# Substitutions in a nanobody modelled against a Halobacteroidaceae phosphoesterase

The target was a phosphoesterase from Halobacteroidaceae.

Target sequence: MKLAIFSDSHGYGDRIKQVVESLSDIDYILYAGDVLKDLDAINVPKGVELVAVKGNCDYRTEYPEDRVINIDESKIFLTHGHKYNIKRGLDRLYYKARELDSNIVIFGHTHCRCAIEEDGILFFNPGSISIPRDGKKASYGLVEINNSIIKYKHIDFA

Starting nanobody (the binder), numbered sequentially along the chain: QVQLVESGGGLVQAGGSLRLSCAASGFTISNSSAYWYRQAPGKEREWVAAILSSGGRTRYADSVKGRFTISRDNAKNTVYLQMNSLKPEDTAVYYCNVRRSLGGGMMEVYWGQGTQVTVSA

All structures and outcomes below were computed, and none was confirmed by experiment.

## Round 1: p.Arg99Asp/p.Gly105Pro/p.Val109Ile

In the binder's CDR3, Arg99 lay against target Asn103 and Gly120. Gly105 and Val109 made backbone hydrogen bonds with target Tyr152 and Ser148, respectively, and Val109 also touched target Glu73.

The substitutions probably left the binder holding the target far less tightly, according to the prediction, and were discarded. No reliable binding pose emerged. Charge reversal at 99 or proline's missing backbone NH could have been responsible, but neither was tested alone.

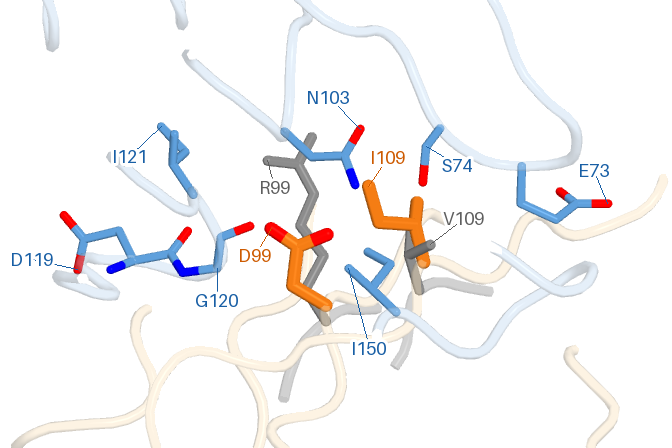
Substitutions p.Arg99Asp/p.Val109Ile laid onto the earlier pose near target Glu73, Asn103 and Gly120, with old side chains gray, new ones orange and target residues blue. Dashes in these pictures mark polar contacts in a single prediction; the text goes by what most predictions agree on, which may be fewer bonds.

## Round 2: p.Ser33Asp/p.Leu52Phe/p.Val109Asn

Binder Ser33 (CDR1) and Leu52 (CDR2) both touched Asp119 in a target loop, while Val109 lay beside target Glu73 and Ser148.

Modelling indicated greatly improved binding, and this variant became the current lead. Asp33 hydrogen-bonded to the target's Gly120 backbone, despite the like charge of Asp119 nearby. Phe52 still touched Asp119, and binder Arg57 gained a salt bridge to it. Asn109 kept the Ser148 bonds and added one to the Glu73 backbone. The new polar contacts may have contributed together.

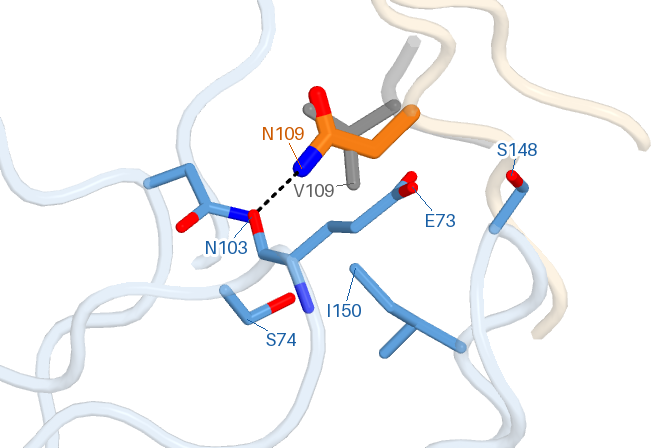
Substitution p.Val109Asn near target Glu73, Ser74 and Ser148.

## Round 3: p.Phe52Leu/p.Ser54Asp

In CDR2, Phe52 rested against target Asp119, which Ser54 only grazed.

The variant looked like a worse binder in the model and was dropped. Leu52 still reached Asp119, but Asp54 found no lasting partner. Binder Trp47 lost contact with target Arg98, and binder Arg99 lost a hydrogen bond to the Gly120 backbone. A smaller side chain at 52, or added negative charge near an acidic loop, may explain the decline.

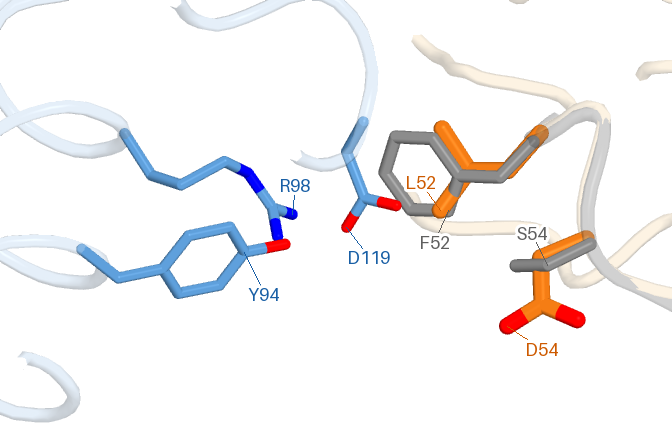
Substitutions p.Phe52Leu/p.Ser54Asp near target Tyr94, Arg98 and Asp119.

## Round 4: p.Ser54Lys

Binder Ser54, at the interface's edge, made only marginal contact with target Asp119.

Introduced into the current lead, lysine produced a predicted gain in binding and was kept. Lys54 only brushed target Glu118, so the likely benefit was general attraction to the acidic surface.

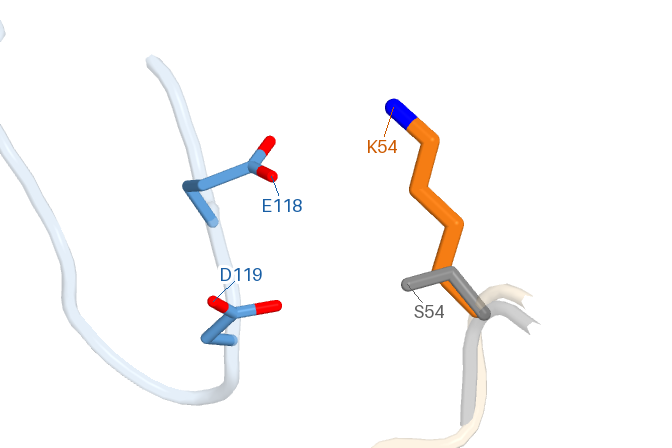
Substitution p.Ser54Lys near target Glu118 and Asp119.

## Round 5: p.Tyr35Gln/p.Arg57Asn

Tyr35 in CDR1 hydrogen-bonded to the backbone of target Asp119, and Arg57 in CDR2 formed a salt bridge with its side chain.

Modelled in complex, the variant was seemingly a much weaker binder and was rejected. Gln35 only skimmed target Arg98, and Asn57 had no steady contact. Binder Arg99 traded its Gly120 bond for a salt bridge with target Asp101, near the like-charged Arg98. Losing two holds on Asp119 probably outweighed this new pairing.

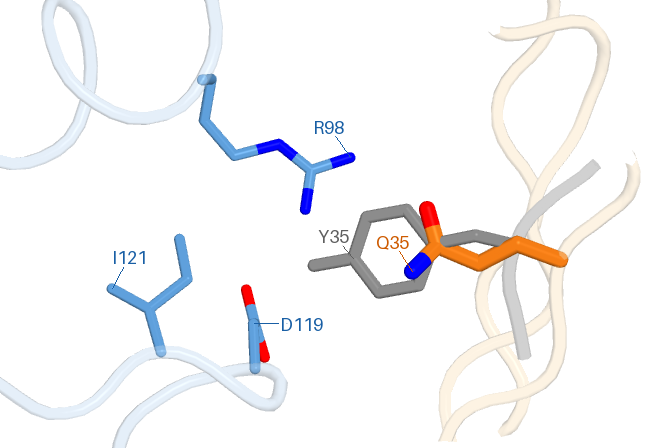
Substitution p.Tyr35Gln near target Arg98, Asp119 and Ile121.

## Round 6: p.Asp33Arg/p.Tyr35Phe

Binder Asp33 and Tyr35 hydrogen-bonded to the target backbone at Gly120 and Asp119, respectively.

Built from the current lead, this variant was predicted to be much the weaker binder and was set aside. Arg33 touched Asp119 without forming a salt bridge, and Phe35, lacking a hydroxyl, hardly reached it. Both backbone bonds vanished, suggesting that a complementary charge could not replace them.

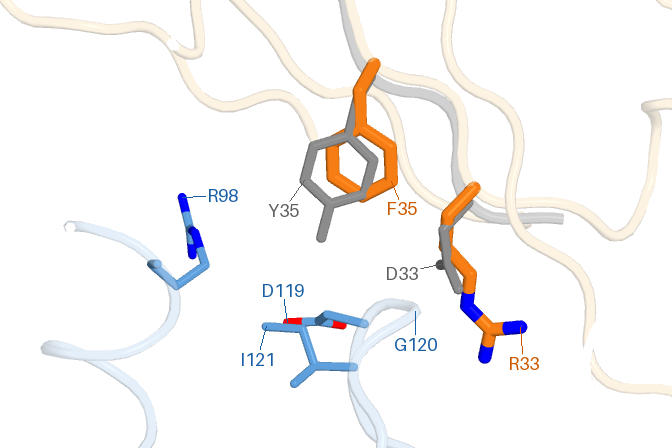
Substitutions p.Asp33Arg/p.Tyr35Phe near target Arg98, Asp119 and Gly120.

## Round 7: p.Arg57Lys/p.Arg99His/p.Gly105Val

Binder Arg57 paired with target Asp119, while Arg99 and Gly105 bonded to the target backbone at Gly120 and Tyr152.

In the prediction, these substitutions probably loosened binding severely, and they were not kept. The model found no dependable pose. Histidine lacks arginine's reach and valine restricts the backbone more than glycine, but the cause remained unresolved.

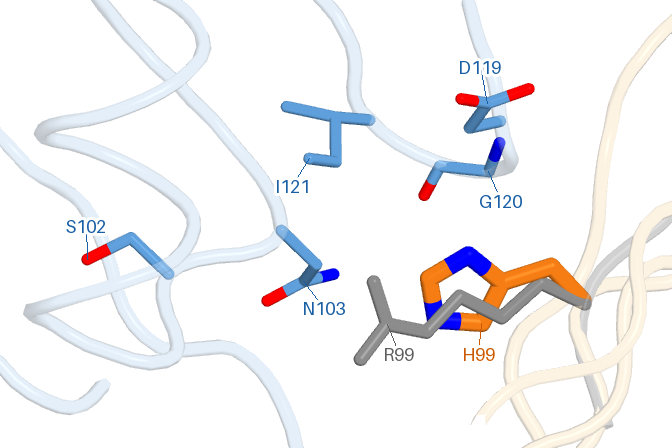
Substitution p.Arg99His laid onto the earlier pose near target Asn103, Asp119 and Gly120.

## Round 8: p.Tyr35Phe/p.Arg99Ser/p.Asn109Glu

Binder Tyr35 and Arg99 held the target's Asp119–Gly120 backbone, and Asn109 bonded to target Glu73 and Ser148.

The model reported heavily impaired binding, so the current lead stood. No trustworthy pose was available to inspect. The variant had lost a hydroxyl and a guanidinium group and gained an acid where target Glu73 might repel it, any of which could have mattered.

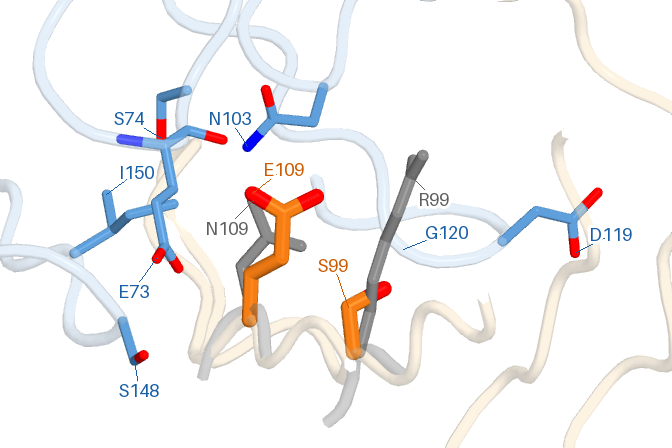
Substitutions p.Arg99Ser/p.Asn109Glu laid onto the earlier pose near target Glu73, Gly120 and Ser148.

## Round 9: p.Arg100Lys

Arg100 in CDR3 had no persistent contact with the target.

The modelled variant looked like neither a better nor a worse binder and was not adopted. Lys100 also stayed clear of the target, as suited a conservative exchange outside the interface. Binder Glu108 lost contact with target Ile149 at no evident cost.

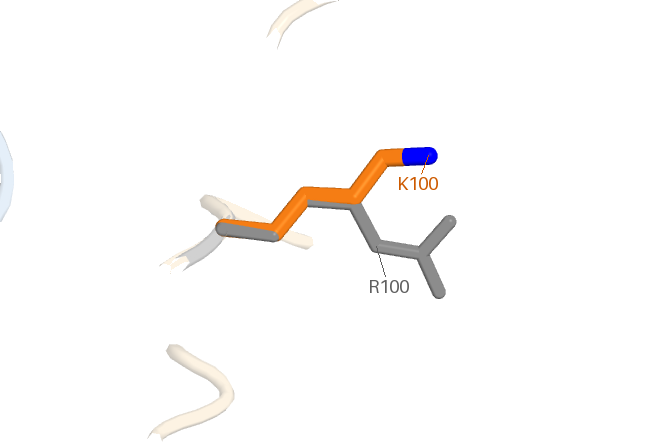
Substitution p.Arg100Lys, with no target residue close enough to be drawn.

## Round 10: p.Ala50Leu/p.Gly105Lys

Ala50 in CDR2 lightly touched Arg98 in a target helix, and binder Gly105 paired with the backbone of target Tyr152.

Placed in the current lead, the pair produced a large predicted loss in binding and was discarded. Leu50 still only grazed Arg98, while Lys105 kept the backbone bond and leaned against Tyr152. However, binder Arg57 lost its salt bridge to Asp119. Added bulk at either position may have shifted the fit.

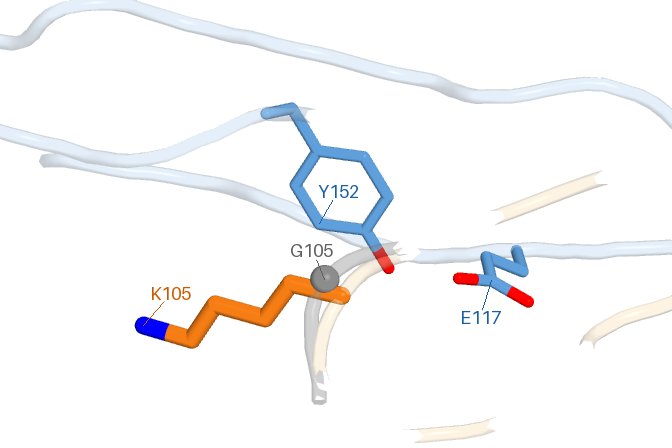
Substitution p.Gly105Lys near target Glu117 and Tyr152.

## Round 11: p.Asp33Glu

Binder Asp33 touched target Asp119 and Gly120 and hydrogen-bonded to the latter's backbone.

Modelled with the target, the variant was seemingly no different as a binder, and Asp33 stayed. Glu33 touched both residues but lacked the hydrogen bond. That bond therefore appeared dispensable, which made it a less likely explanation for rounds 2 and 6.

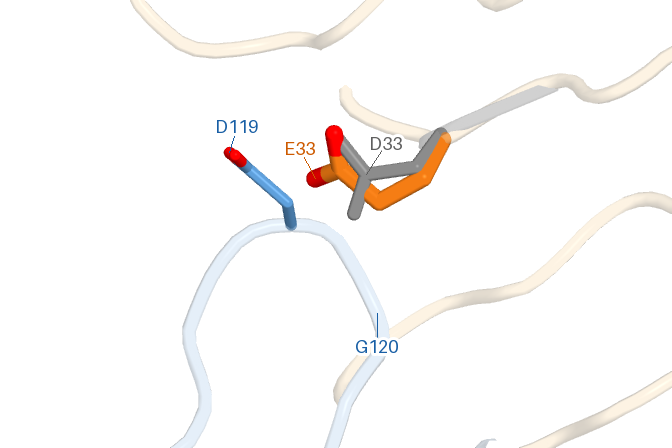
Substitution p.Asp33Glu near target Asp119 and Gly120.

## Round 12: p.Phe52Leu/p.Arg57Lys/p.Arg99Ile

Binder Phe52 and Arg57 both engaged target Asp119, and Arg99 held target Gly120.

Derived from the current lead, the variant was computed to bind far more weakly and was rejected. It had no credible pose, like every variant that replaced Arg99. This suggested an important role for that arginine, although other substitutions always accompanied its loss.

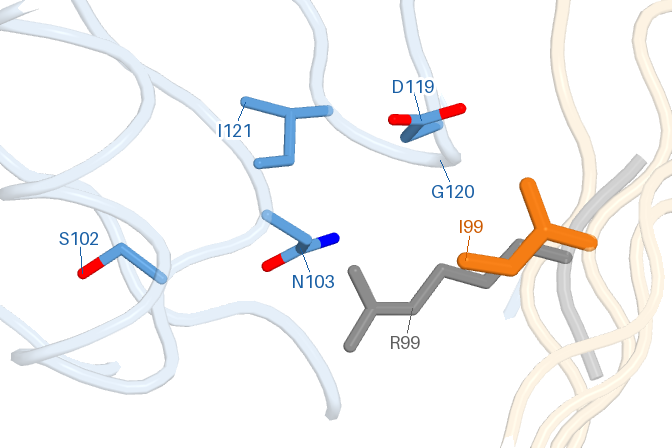
Substitution p.Arg99Ile near target Asn103, Asp119 and Gly120.

## Round 13: p.Met106Ile/p.Glu108Ala

In CDR3, Met106 lay against Ile149 and Lys151 of a target strand, and Glu108 also touched Ile149.

The predicted result was probably tighter binding, and the variant became the current lead. Ile106 retained only the Lys151 contact, and Ala108 just brushed Ser148 and Ile149, so the contacts did not explain the gain. Possibly β-branched isoleucine favored an extended backbone, or removing a negative charge suited this acidic target.

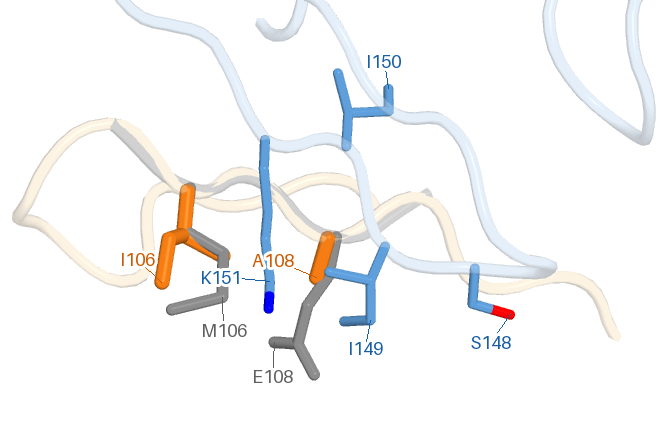
Substitutions p.Met106Ile/p.Glu108Ala near target Ser148, Ile149 and Lys151.

## Round 14: p.Ile106Thr

Binder Ile106 rested against target Lys151.

The model showed essentially unaltered binding, and isoleucine was retained. Thr106, also β-branched but more polar, kept the contact, suggesting that this position did not need a strongly hydrophobic side chain.

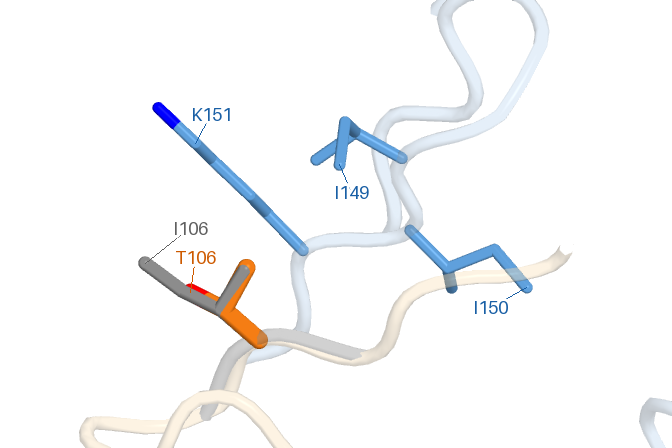
Substitution p.Ile106Thr near target Ile149, Ile150 and Lys151.

## Round 15: p.Tyr35His/p.Met107Thr

Binder Tyr35 bonded to the target's Asp119 backbone. Met107 in CDR3 nestled among target Glu117, Gly120, Leu122 and Tyr152 and paired with the Ile150 backbone.

The variant looked like a poorer binder in the prediction and was dropped. His35 made no lasting contact, and binder Trp47 lost target Arg98. Thr107 stayed paired with Ile150 and hydrogen-bonded to Glu117, but no longer reached Gly120, Leu122 or Tyr152. Both replacements were plausibly too short for the original roles.

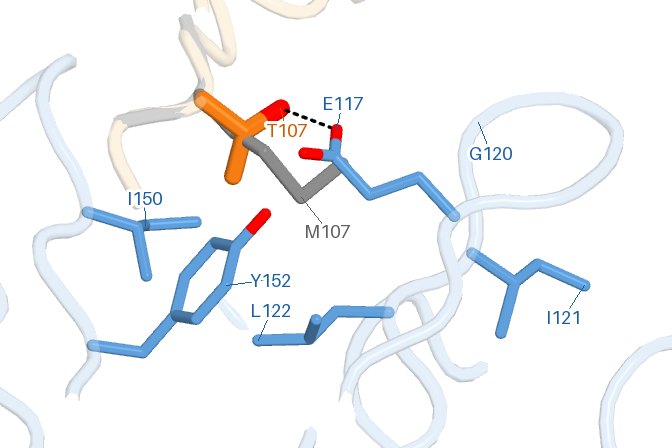
Substitution p.Met107Thr near target Glu117, Leu122, Ile150 and Tyr152.

## Round 16: p.Phe52Arg/p.Ser101Thr/p.Met107Arg

Binder Phe52 touched target Asp119, Ser101 in CDR3 hydrogen-bonded to target Glu117, and Met107 occupied the site beside target Leu122 and Tyr152.

Introduced into the current lead, the substitutions produced a steep predicted loss in binding and were rejected. Arg52 and Arg107 formed salt bridges with Asp119 and Glu117, respectively, but Thr101 lost the hydrogen bond. Binder Arg57 lost its bridge to Asp119, as did Lys54 the one it now had with Glu118. Binder Arg59 paired with Asp119 but crowded the like-charged target Arg98. The added arginines apparently displaced existing pairings, and Arg107 may have paid for carrying charge into a partly hydrophobic site.

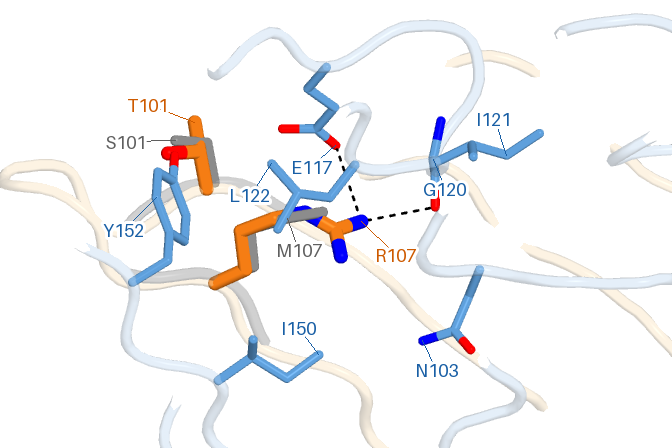
Substitutions p.Ser101Thr/p.Met107Arg near target Glu117, Leu122 and Tyr152.

## Round 17: p.Lys54Ser

In the current lead, binder Lys54 formed a salt bridge with target Glu118.

Modelled in complex, the reversion seemingly bound about as well, and Lys54 stayed. Ser54 lost the bridge and only grazed target Asp119. Read alongside round 4, this suggested that the benefit of lysine was modest or depended on the rest of the design.

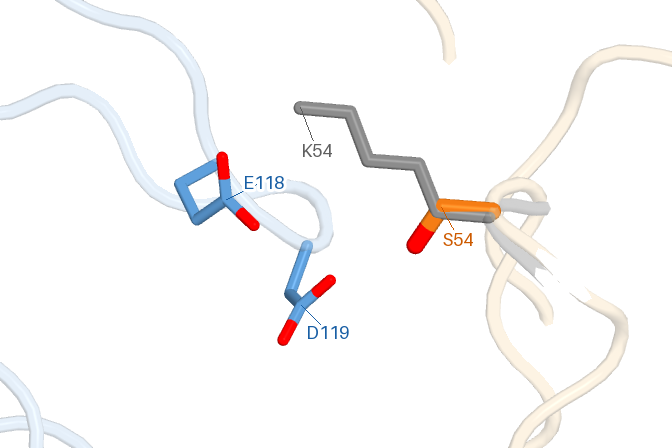
Substitution p.Lys54Ser near target Glu118 and Asp119.

## What the predictions favored for this target

The best design came from round 13 and carried p.Ser33Asp/p.Leu52Phe/p.Ser54Lys/p.Met106Ile/p.Glu108Ala/p.Val109Asn. It had a confidently modelled interface and was predicted to bind far better than the starting nanobody.

Final sequence: QVQLVESGGGLVQAGGSLRLSCAASGFTISNSDAYWYRQAPGKEREWVAAIFSKGGRTRYADSVKGRFTISRDNAKNTVYLQMNSLKPEDTAVYYCNVRRSLGGGIMANYWGQGTQVTVSA

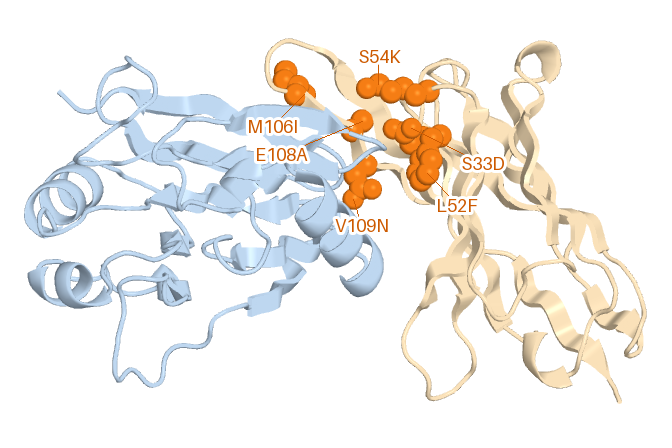
The whole final complex, with the target pale blue, the binder pale orange and side chains that differ from the start as orange spheres.

The predictions favored a binder that gripped the target from Glu117 to Gly120. This involved tyrosine's hydroxyl at binder position 35, an aromatic ring at 52, arginines at 57 and 99, and serine at 101. Either acid served at 33, and lysine at 54 was helpful but not essential.

They also favored CDR3 backbone pairing with target Ser148, Ile150 and Tyr152, with glycine at 105, a long hydrophobic side chain at 107 and asparagine at 109. Isoleucine or threonine suited 106 alongside alanine at 108. In the framework, Tyr37, Trp47 and Trp111 contacted target Asp101, Arg98 and Glu73, respectively, but were never varied.

The predictions disfavored variants that replaced Tyr35, Arg57, Arg99 or Met107, enlarged Ala50 or Gly105, or placed arginine at 33 or 52 opposite the target's acids. Because these changes came in combinations, the evidence applied to each group more firmly than to any one substitution.